# Side-chain swaps in a nanobody against dihydroorotate dehydrogenase

Target, dihydroorotate dehydrogenase from Hyphomicrobiales: MPTRQGEKPKMELIYKIAPAALWRQAQDRGRFDGSAVDLKDGFIHFSTAAQVEETARLHFAGLPDLVLIAVNATKLGADLRFEASRGGALFPHLYAPLPLDSVASVKRIPRGADGGHDFSGLIDAPAS

Starting nanobody (VHH): QVQLQESGGGLVQAGGSLRLSCAASGSSFTFNIMGWYRQAPGKLRELVAAIASAGVTYYADSVKGRFTISRDNAKNTVYLQMNSLKAEDTAVYYCNAKRYSGGRAYHYWGQGTQVTVSS

Here is the predicted structure of the unmutated complex.
């Protein structure tokens, strides 16, 4: 069967919140080895679109200069596992360094009027 | 077979310094994460410091500003420089190395080295 024209591969996005400086270091080195908590836990923590705002509220409250890193989960293969964590829900955990070619976008996370992190327009639906 | 060998432990006066080393042998690969854990009598083993192969570090709050982790990837060796030591730093210190392969984290442990800080 020939490849269908105009159809893009489905992109399933997962999200990492990180300090902008840490992400800049990863770009300089060509890969992202994780944040401090990821080194402690032994895998890179991600959130789904439905989980990421709560992650920001619980673990990043009041912190400035954060970026939202959207990652194409389909590029991570068997290294990505969905495992129970906070409240028994399944969270994406990556048992590898993050390849930079798996990153779909990196966006600054502004703070809203209430001092919380404002995700308006930052969480994209996958293209079909 | 991978083996981790710690060195540099011992008895030191409070306020003093020690440098721990841990060399890995029996591997042809660079570990993704190397680090140090410690366990004091009657306490759970805790992570003290970790360093990824690209140089990102983690430190427990109790040691920040006093301990410095570093690694030499070519020698598969991790170091812990321990300054301004306190009695509460007394513990067995364990080297740890992690390798990701096939969607798993493989963990390797040293046998531990005693650090005793006297007042």
């Amino acid at each position: 069967m020939p490849t269908r024209q105009g159809e893009k591969p489905k992109m399933e996005l997962i999200y990492k919140i990180a300090p902008a400086a840490l992400w800049r270091q990863a770009q300089d080195r060509g890969r992202f080895d994780g944040s401090a908590v990821d080194l402690k836990d032994g895998f890179i923590h991600f959130s789904t679109a439905a989980q990421v705002e709560e992650t920001a509220r619980l673990h990043f409250a009041g912190l400035p200069d954060l970026v939202l890193i959207a990652v194409n989960a389909t590029k991570l293969g068997a290294d990505l596992r969905f495992e129970a964590s906070r409240g028994g829900a399944l969270f994406p955990h990556l048992y590898a360094p993050l390849p930079l070619d798996s990153v779909a976008s990196v966006k600054r996370i502004p703070r809203g009027a209430d001092g919380g992190h404002d995700f308006s327009g930052l969480i994209d639906a996958p293209a079909s | 077979q991978v083996q981790l060998q710690e060195s540099g432990g011992g008895l030191v006066q409070a306020g003093g310094s020690l440098r721990l080393s841990c060399a890995a042998s029996g591997s042809s690969f660079t570990f993704n994460i190397m680090g140090w854990y410690r366990q004091a009598p009657g306490k759970l083993r805790e992570l003290v410091a970790a360093i990824a192969s690209a140089g990102v570090t983690y430190y427990a709050d109790s040691v920040k500003g006093r301990f410095t982790i570093s690694r030499d990837n070519a020698k598969n060796t991790v170091y812990l420089q321990m300054n301004s030591l306190k009695a509460e730093d007394t513990a067995v210190y364990y080297c740890n190395a992690k390798r990701y392969s096939g969607g798993r984290a493989y963990h390797y442990w040293g046998q531990g080295t005693q650090v005793t800080v006297s007042s």

The site consisted mostly of loops and helices. The nanobody's CDR2 met the target's Arg29, Arg31, Asp33 and Ala36, while CDR3 reached Gly42, Arg81 and the loop from Tyr95 to Pro97. Binder residues Ile33 and Leu47 rested on the target's Leu39 and Lys40, respectively. Numbering is sequential along each chain and follows no antibody scheme.

Every structure and effect on binding was computed rather than measured. Each design was built from, and compared with, the incumbent, the best design so far. All swaps were in the binder.

## Ser53 to Lys, Tyr100 to Ile, Gly103 to Trp

These swaps were predicted to weaken binding greatly. Ser53 had hydrogen-bonded to the target's Arg31, Tyr100 to its Gly42 backbone, and the Gly103 backbone to its Arg81. No reliable pose emerged, and no single swap could be blamed.

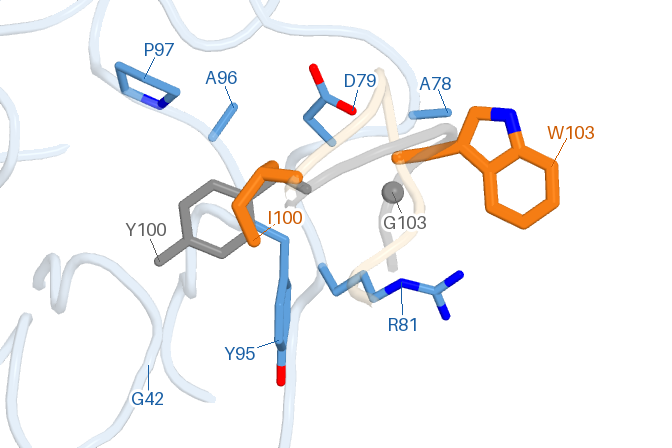
Tyr100 to Ile and Gly103 to Trp, overlaid on the earlier pose near target Gly42, Arg81 and Tyr95, with old side chains gray, new ones orange and target residues blue. Here and below, any dashes link polar atoms that lie close in one sampled model; the text goes by what most predictions agree on, which may be fewer bonds.

## Lys98 to Tyr

Tyrosine at 98 underperformed badly in silico. The lysine had lain against target Gly42, and the variant could not be placed with confidence. A rigid ring may not fit where a flexible chain did.

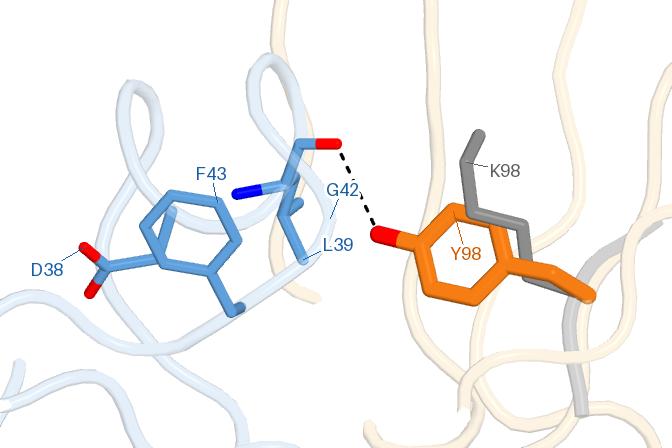
Lys98 to Tyr beside target Asp38, Leu39, Gly42 and Phe43.

## Ser53 to Thr, Gly102 to Ile, Gly103 to Leu

This design was far inferior by the score, and its pose was uncertain. Gly102 had made no stable contact, whereas Ser53 and Gly103 had bonded to target arginines. Replacing both glycines may have restricted the shapes open to CDR3.

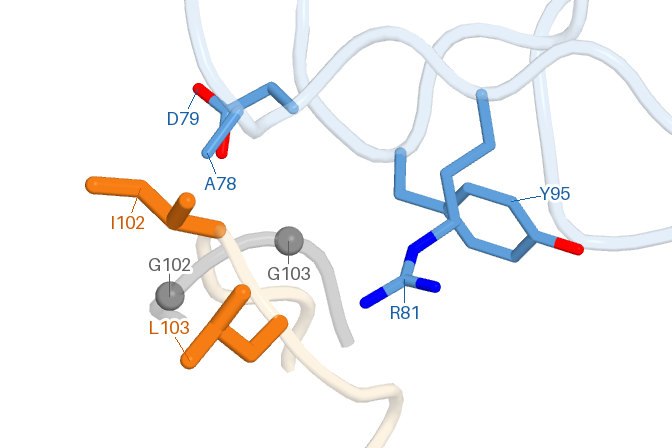
Gly102 to Ile and Gly103 to Leu, overlaid on the earlier pose near target Asp79, Arg81 and Tyr95.

## Asn32 to Thr, Ser53 to Arg, Gly103 to Glu

The combination was predicted to impair binding severely and gave no dependable pose. Asn32 had only grazed target Pro97. Repulsion between the new Arg53 and target Arg31 was one possible cause, and lost flexibility at 103 another.

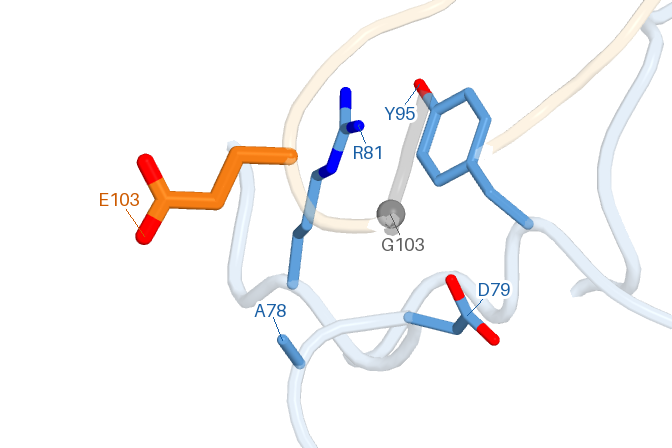
Gly103 to Glu near target Asp79, Arg81 and Tyr95.

## Ala54 to Gly, Arg99 to Gly

The two glycines underperformed in silico. Position 54 kept its backbone hydrogen bonds to target Arg29 and Asp33, position 99 still lacked a steady partner, and binder Asn32 gained packing on target Pro97. These contacts did not explain the decline.

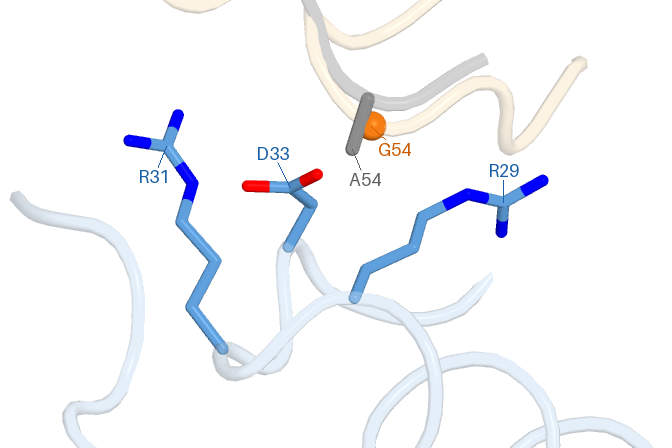
Ala54 to Gly beside target Arg29, Arg31 and Asp33.

## Ile51 to Met, Tyr58 to Asn, Tyr100 to Phe

This set was predicted to weaken binding sharply, with no trustworthy pose. Ile51 had lacked a stable contact. The other swaps removed the ring lying on target Ala36 and the hydroxyl that presumably bonded to target Gly42, and either loss could have mattered.

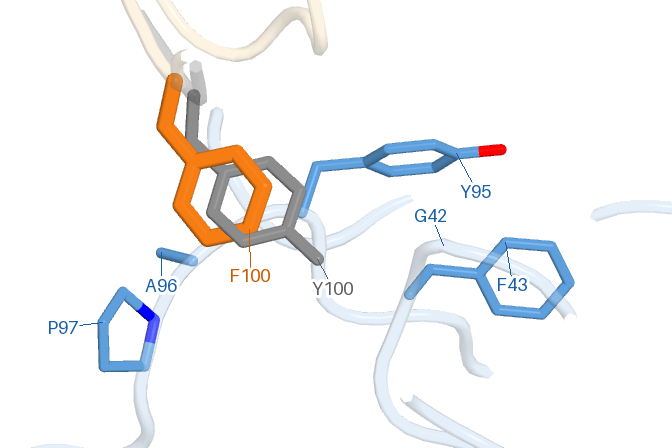
Tyr100 to Phe, overlaid on the earlier pose near target Gly42, Tyr95 and Pro97.

## Ser53 to Val, Val56 to Ser, Tyr58 to Trp

The design was inferior by the score. Val53 lost the hydrogen bond to target Arg31. Ser56 replaced glancing contacts with hydrogen bonds to target Arg29 and Asp33, and Trp58 extended from target Ala36 onto Leu39 and Lys40. Added contacts thus did not guarantee a better prediction.

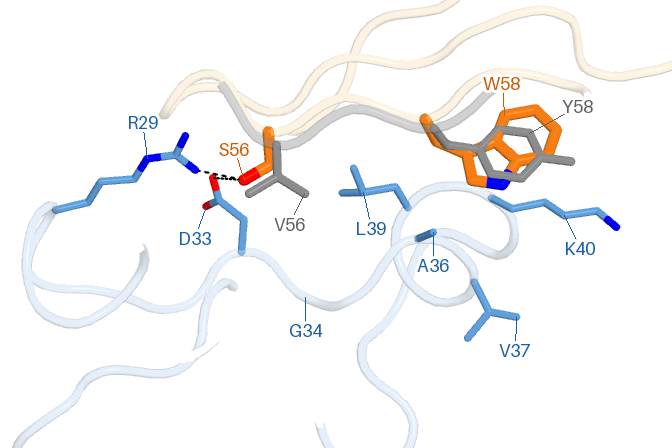
Val56 to Ser and Tyr58 to Trp among target Arg29, Asp33, Ala36, Leu39 and Lys40.

## Ala52 to Gly, Ser53 to Val, Gly55 to Ser

These swaps were predicted to strengthen binding, and the design replaced the starting nanobody as incumbent. Gly52 eased off target Asp33, while Val53 traded the hydrogen bond to target Arg31 for packing against it and a backbone bond to Asp33. Ser55 brushed target Gln25 and Arg29, and binder Ala54 gained packing on Arg29. CDR2 may have settled more snugly, although no swap was isolated.

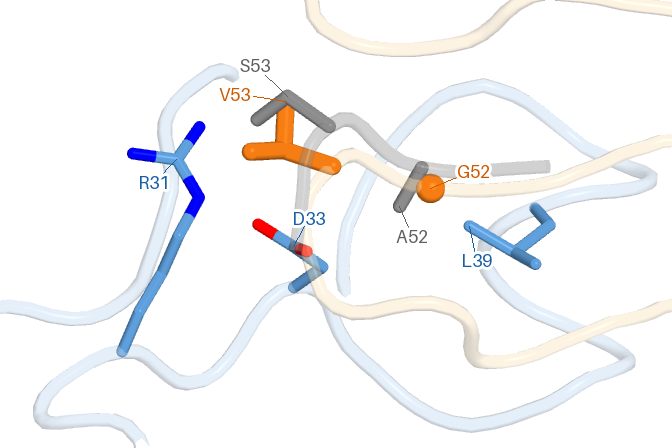
Ala52 to Gly and Ser53 to Val near target Arg31, Asp33 and Leu39.

## Ala54 to Phe

Phenylalanine at 54 left predicted binding about unchanged and was not retained. It lay against target Arg29, Arg31 and Asp33, but without alanine's backbone hydrogen bonds. Binder Val53 lost its hold on Arg31 and Asp33, and Val56 its packing on target Leu22, so gains and losses plausibly cancelled.

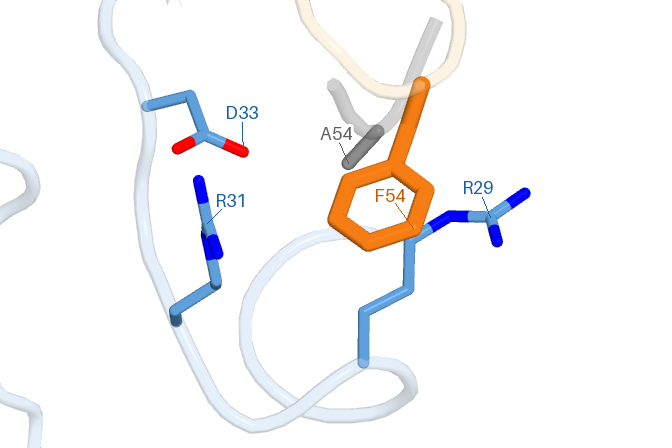
Ala54 to Phe beside target Arg29, Arg31 and Asp33.

## Ala54 to Phe, His107 to Asn

This pair outperformed the incumbent in silico and was carried forward. The contact changes matched those of Phe54 alone, pointing to Asn107 as the difference. Neither residue at 107 steadily touched the target, so the contacts left the benefit unexplained.

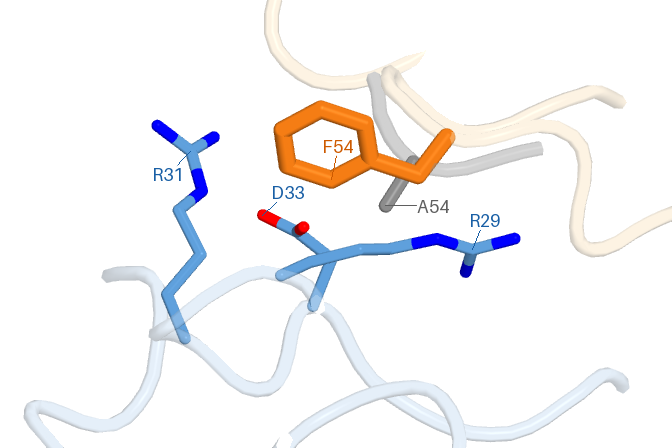
Ala54 to Phe in the paired design, with target Arg29, Arg31 and Asp33.

## Ile51 to Leu, Tyr100 to Pro, Ala105 to Gly

The result was far inferior by the score. Tyr100 had covered target Gly42, Phe43, Tyr95 and Ala96, of which proline kept only Ala96. Gly105 almost let go of target Tyr95, position 51 still skimmed target Leu39, and binder Phe54 lost target Asp33. New contacts elsewhere, including backbone bonds to target Asp33 and Asp79, apparently could not offset the lost packing.

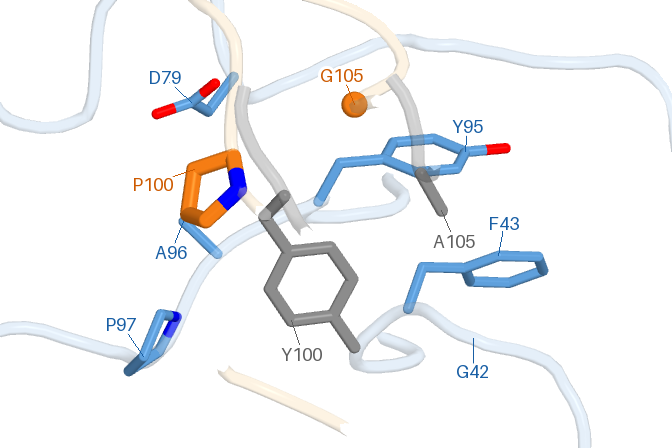
Tyr100 to Pro and Ala105 to Gly near target Gly42, Phe43, Tyr95 and Ala96.

## Tyr58 to His, Ala105 to Gly

Together these were predicted to impair binding greatly. His58 kept target Ala36 but lost Lys40, Gly105 scarcely reached target Tyr95, and binder Tyr100 lost target Phe43. Both swaps removed nonpolar surface, a plausible cause of the decline.

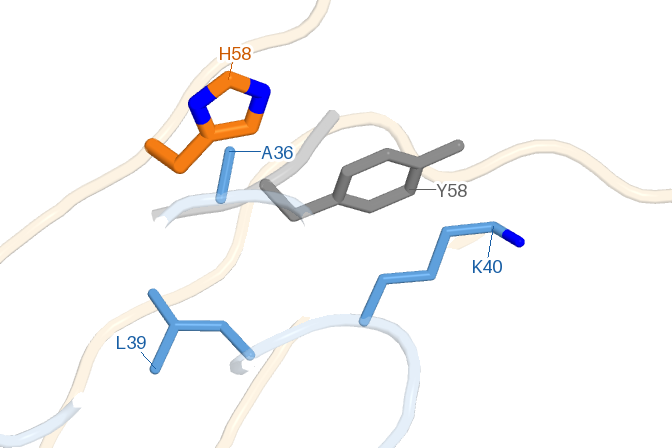
Tyr58 to His beside target Ala36, Leu39 and Lys40.

## Tyr100 to Trp

Tryptophan at 100 was predicted to improve binding, making this the new incumbent. It kept tyrosine's packing partners, added target Ile44 and Pro97, and hydrogen-bonded to the target's Gly42 backbone. Binder Ala50 also gained contact with target Leu39. The indole probably suited this spot by combining a broader ring with a hydrogen-bond donor.

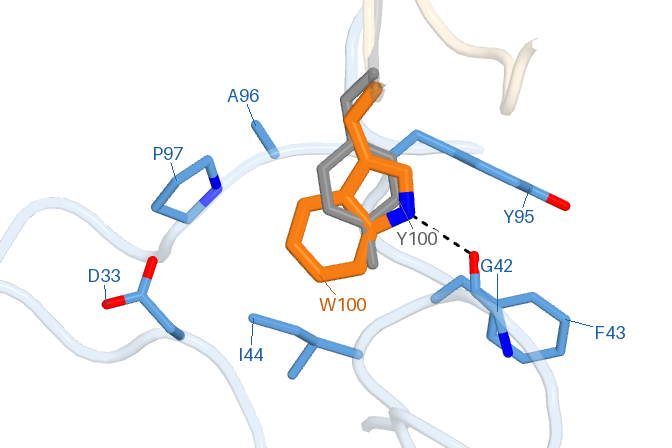
Tyr100 to Trp among target Gly42, Phe43, Ile44, Tyr95, Ala96 and Pro97.

## Tyr58 to Lys, Trp100 to Tyr

This design underperformed heavily in silico and had no reliable pose. It gave up tryptophan's wider reach and the ring on target Ala36 and Lys40. Because Tyr100 had supported a pose in the previous incumbent, which differed only at 58, Lys58 was implicated, perhaps through lost packing or repulsion from Lys40.

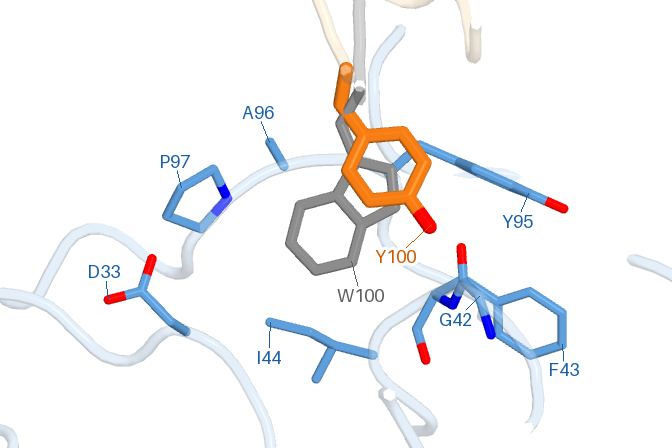
Trp100 to Tyr, overlaid on the earlier pose near target Gly42, Ile44 and Tyr95.

## Ala50 to Phe, Val53 to Asp

The pair was predicted to weaken binding substantially. Position 50 shifted its packing from target Leu39 to Lys40. Where valine had grazed target Arg31, Asp53 formed a salt bridge, but it also sat near the target's negative Asp33. Repulsion, crowding by Phe50, or both may have outweighed the bridge.

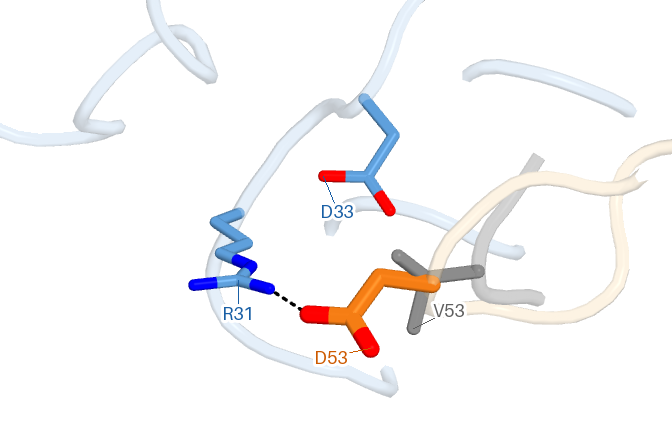
Val53 to Asp near target Arg31 and Asp33.

## Tyr58 to Phe

Phenylalanine at 58 was about level by the score, and the incumbent stayed. Both rings rested on target Ala36 and Lys40, suggesting that the hydroxyl contributed little.

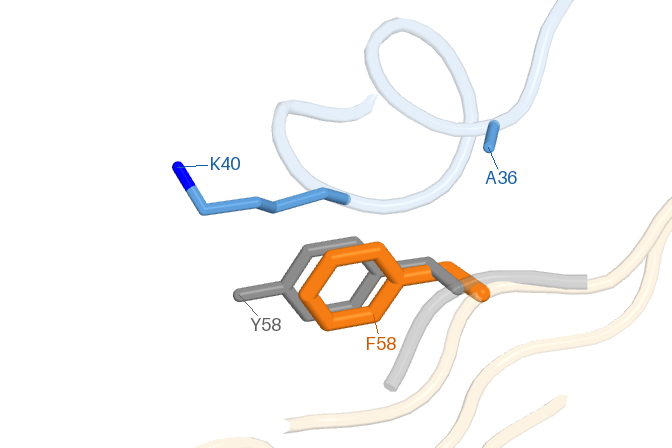
Tyr58 to Phe beside target Ala36 and Lys40.

## The final design and what the predictions favored

Best design overall: QVQLQESGGGLVQAGGSLRLSCAASGSSFTFNIMGWYRQAPGKLRELVAAIGVFSVTYYADSVKGRFTISRDNAKNTVYLQMNSLKAEDTAVYYCNAKRWSGGRAYNYWGQGTQVTVSS

It carried Ala52 to Gly, Ser53 to Val, Ala54 to Phe, Gly55 to Ser, Tyr100 to Trp and His107 to Asn. It far outperformed the starting nanobody in silico, with a confidently predicted interface.

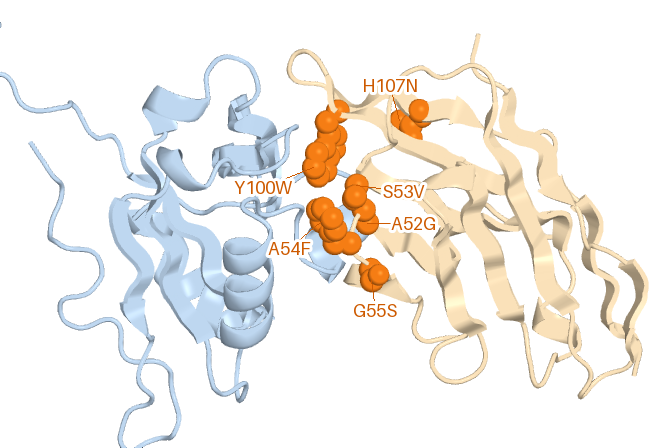
The final complex, with the target pale blue, the binder pale orange and side chains that differ from the start as orange spheres.

In CDR3, the predictions favored a large aromatic hydrogen-bond donor at binder position 100, spanning the target's Gly42 to Ile44 and Tyr95 to Pro97 loops. They also favored keeping Lys98 on target Gly42. Less certainly, since these were never swapped alone, they favored Ala105 on target Tyr95 and glycine at 103, whose backbone ended up bonded to target Asp79.

In CDR2, they favored tyrosine or phenylalanine at 58 against target Ala36 and Lys40, and Gly52, Val53, Phe54 and Ser55 as a group beside target Arg29, Arg31 and Asp33. That charged patch was met by packing and backbone bonding, while the binder's aliphatic Ile33, Ala50 and Val56 covered target Leu39.

The clearest choices to avoid were tyrosine at 98 and lysine at 58. Charges at 53, a bulky ring at 50 and nonaromatic residues at 100 were also disfavored, though only in combination with other swaps.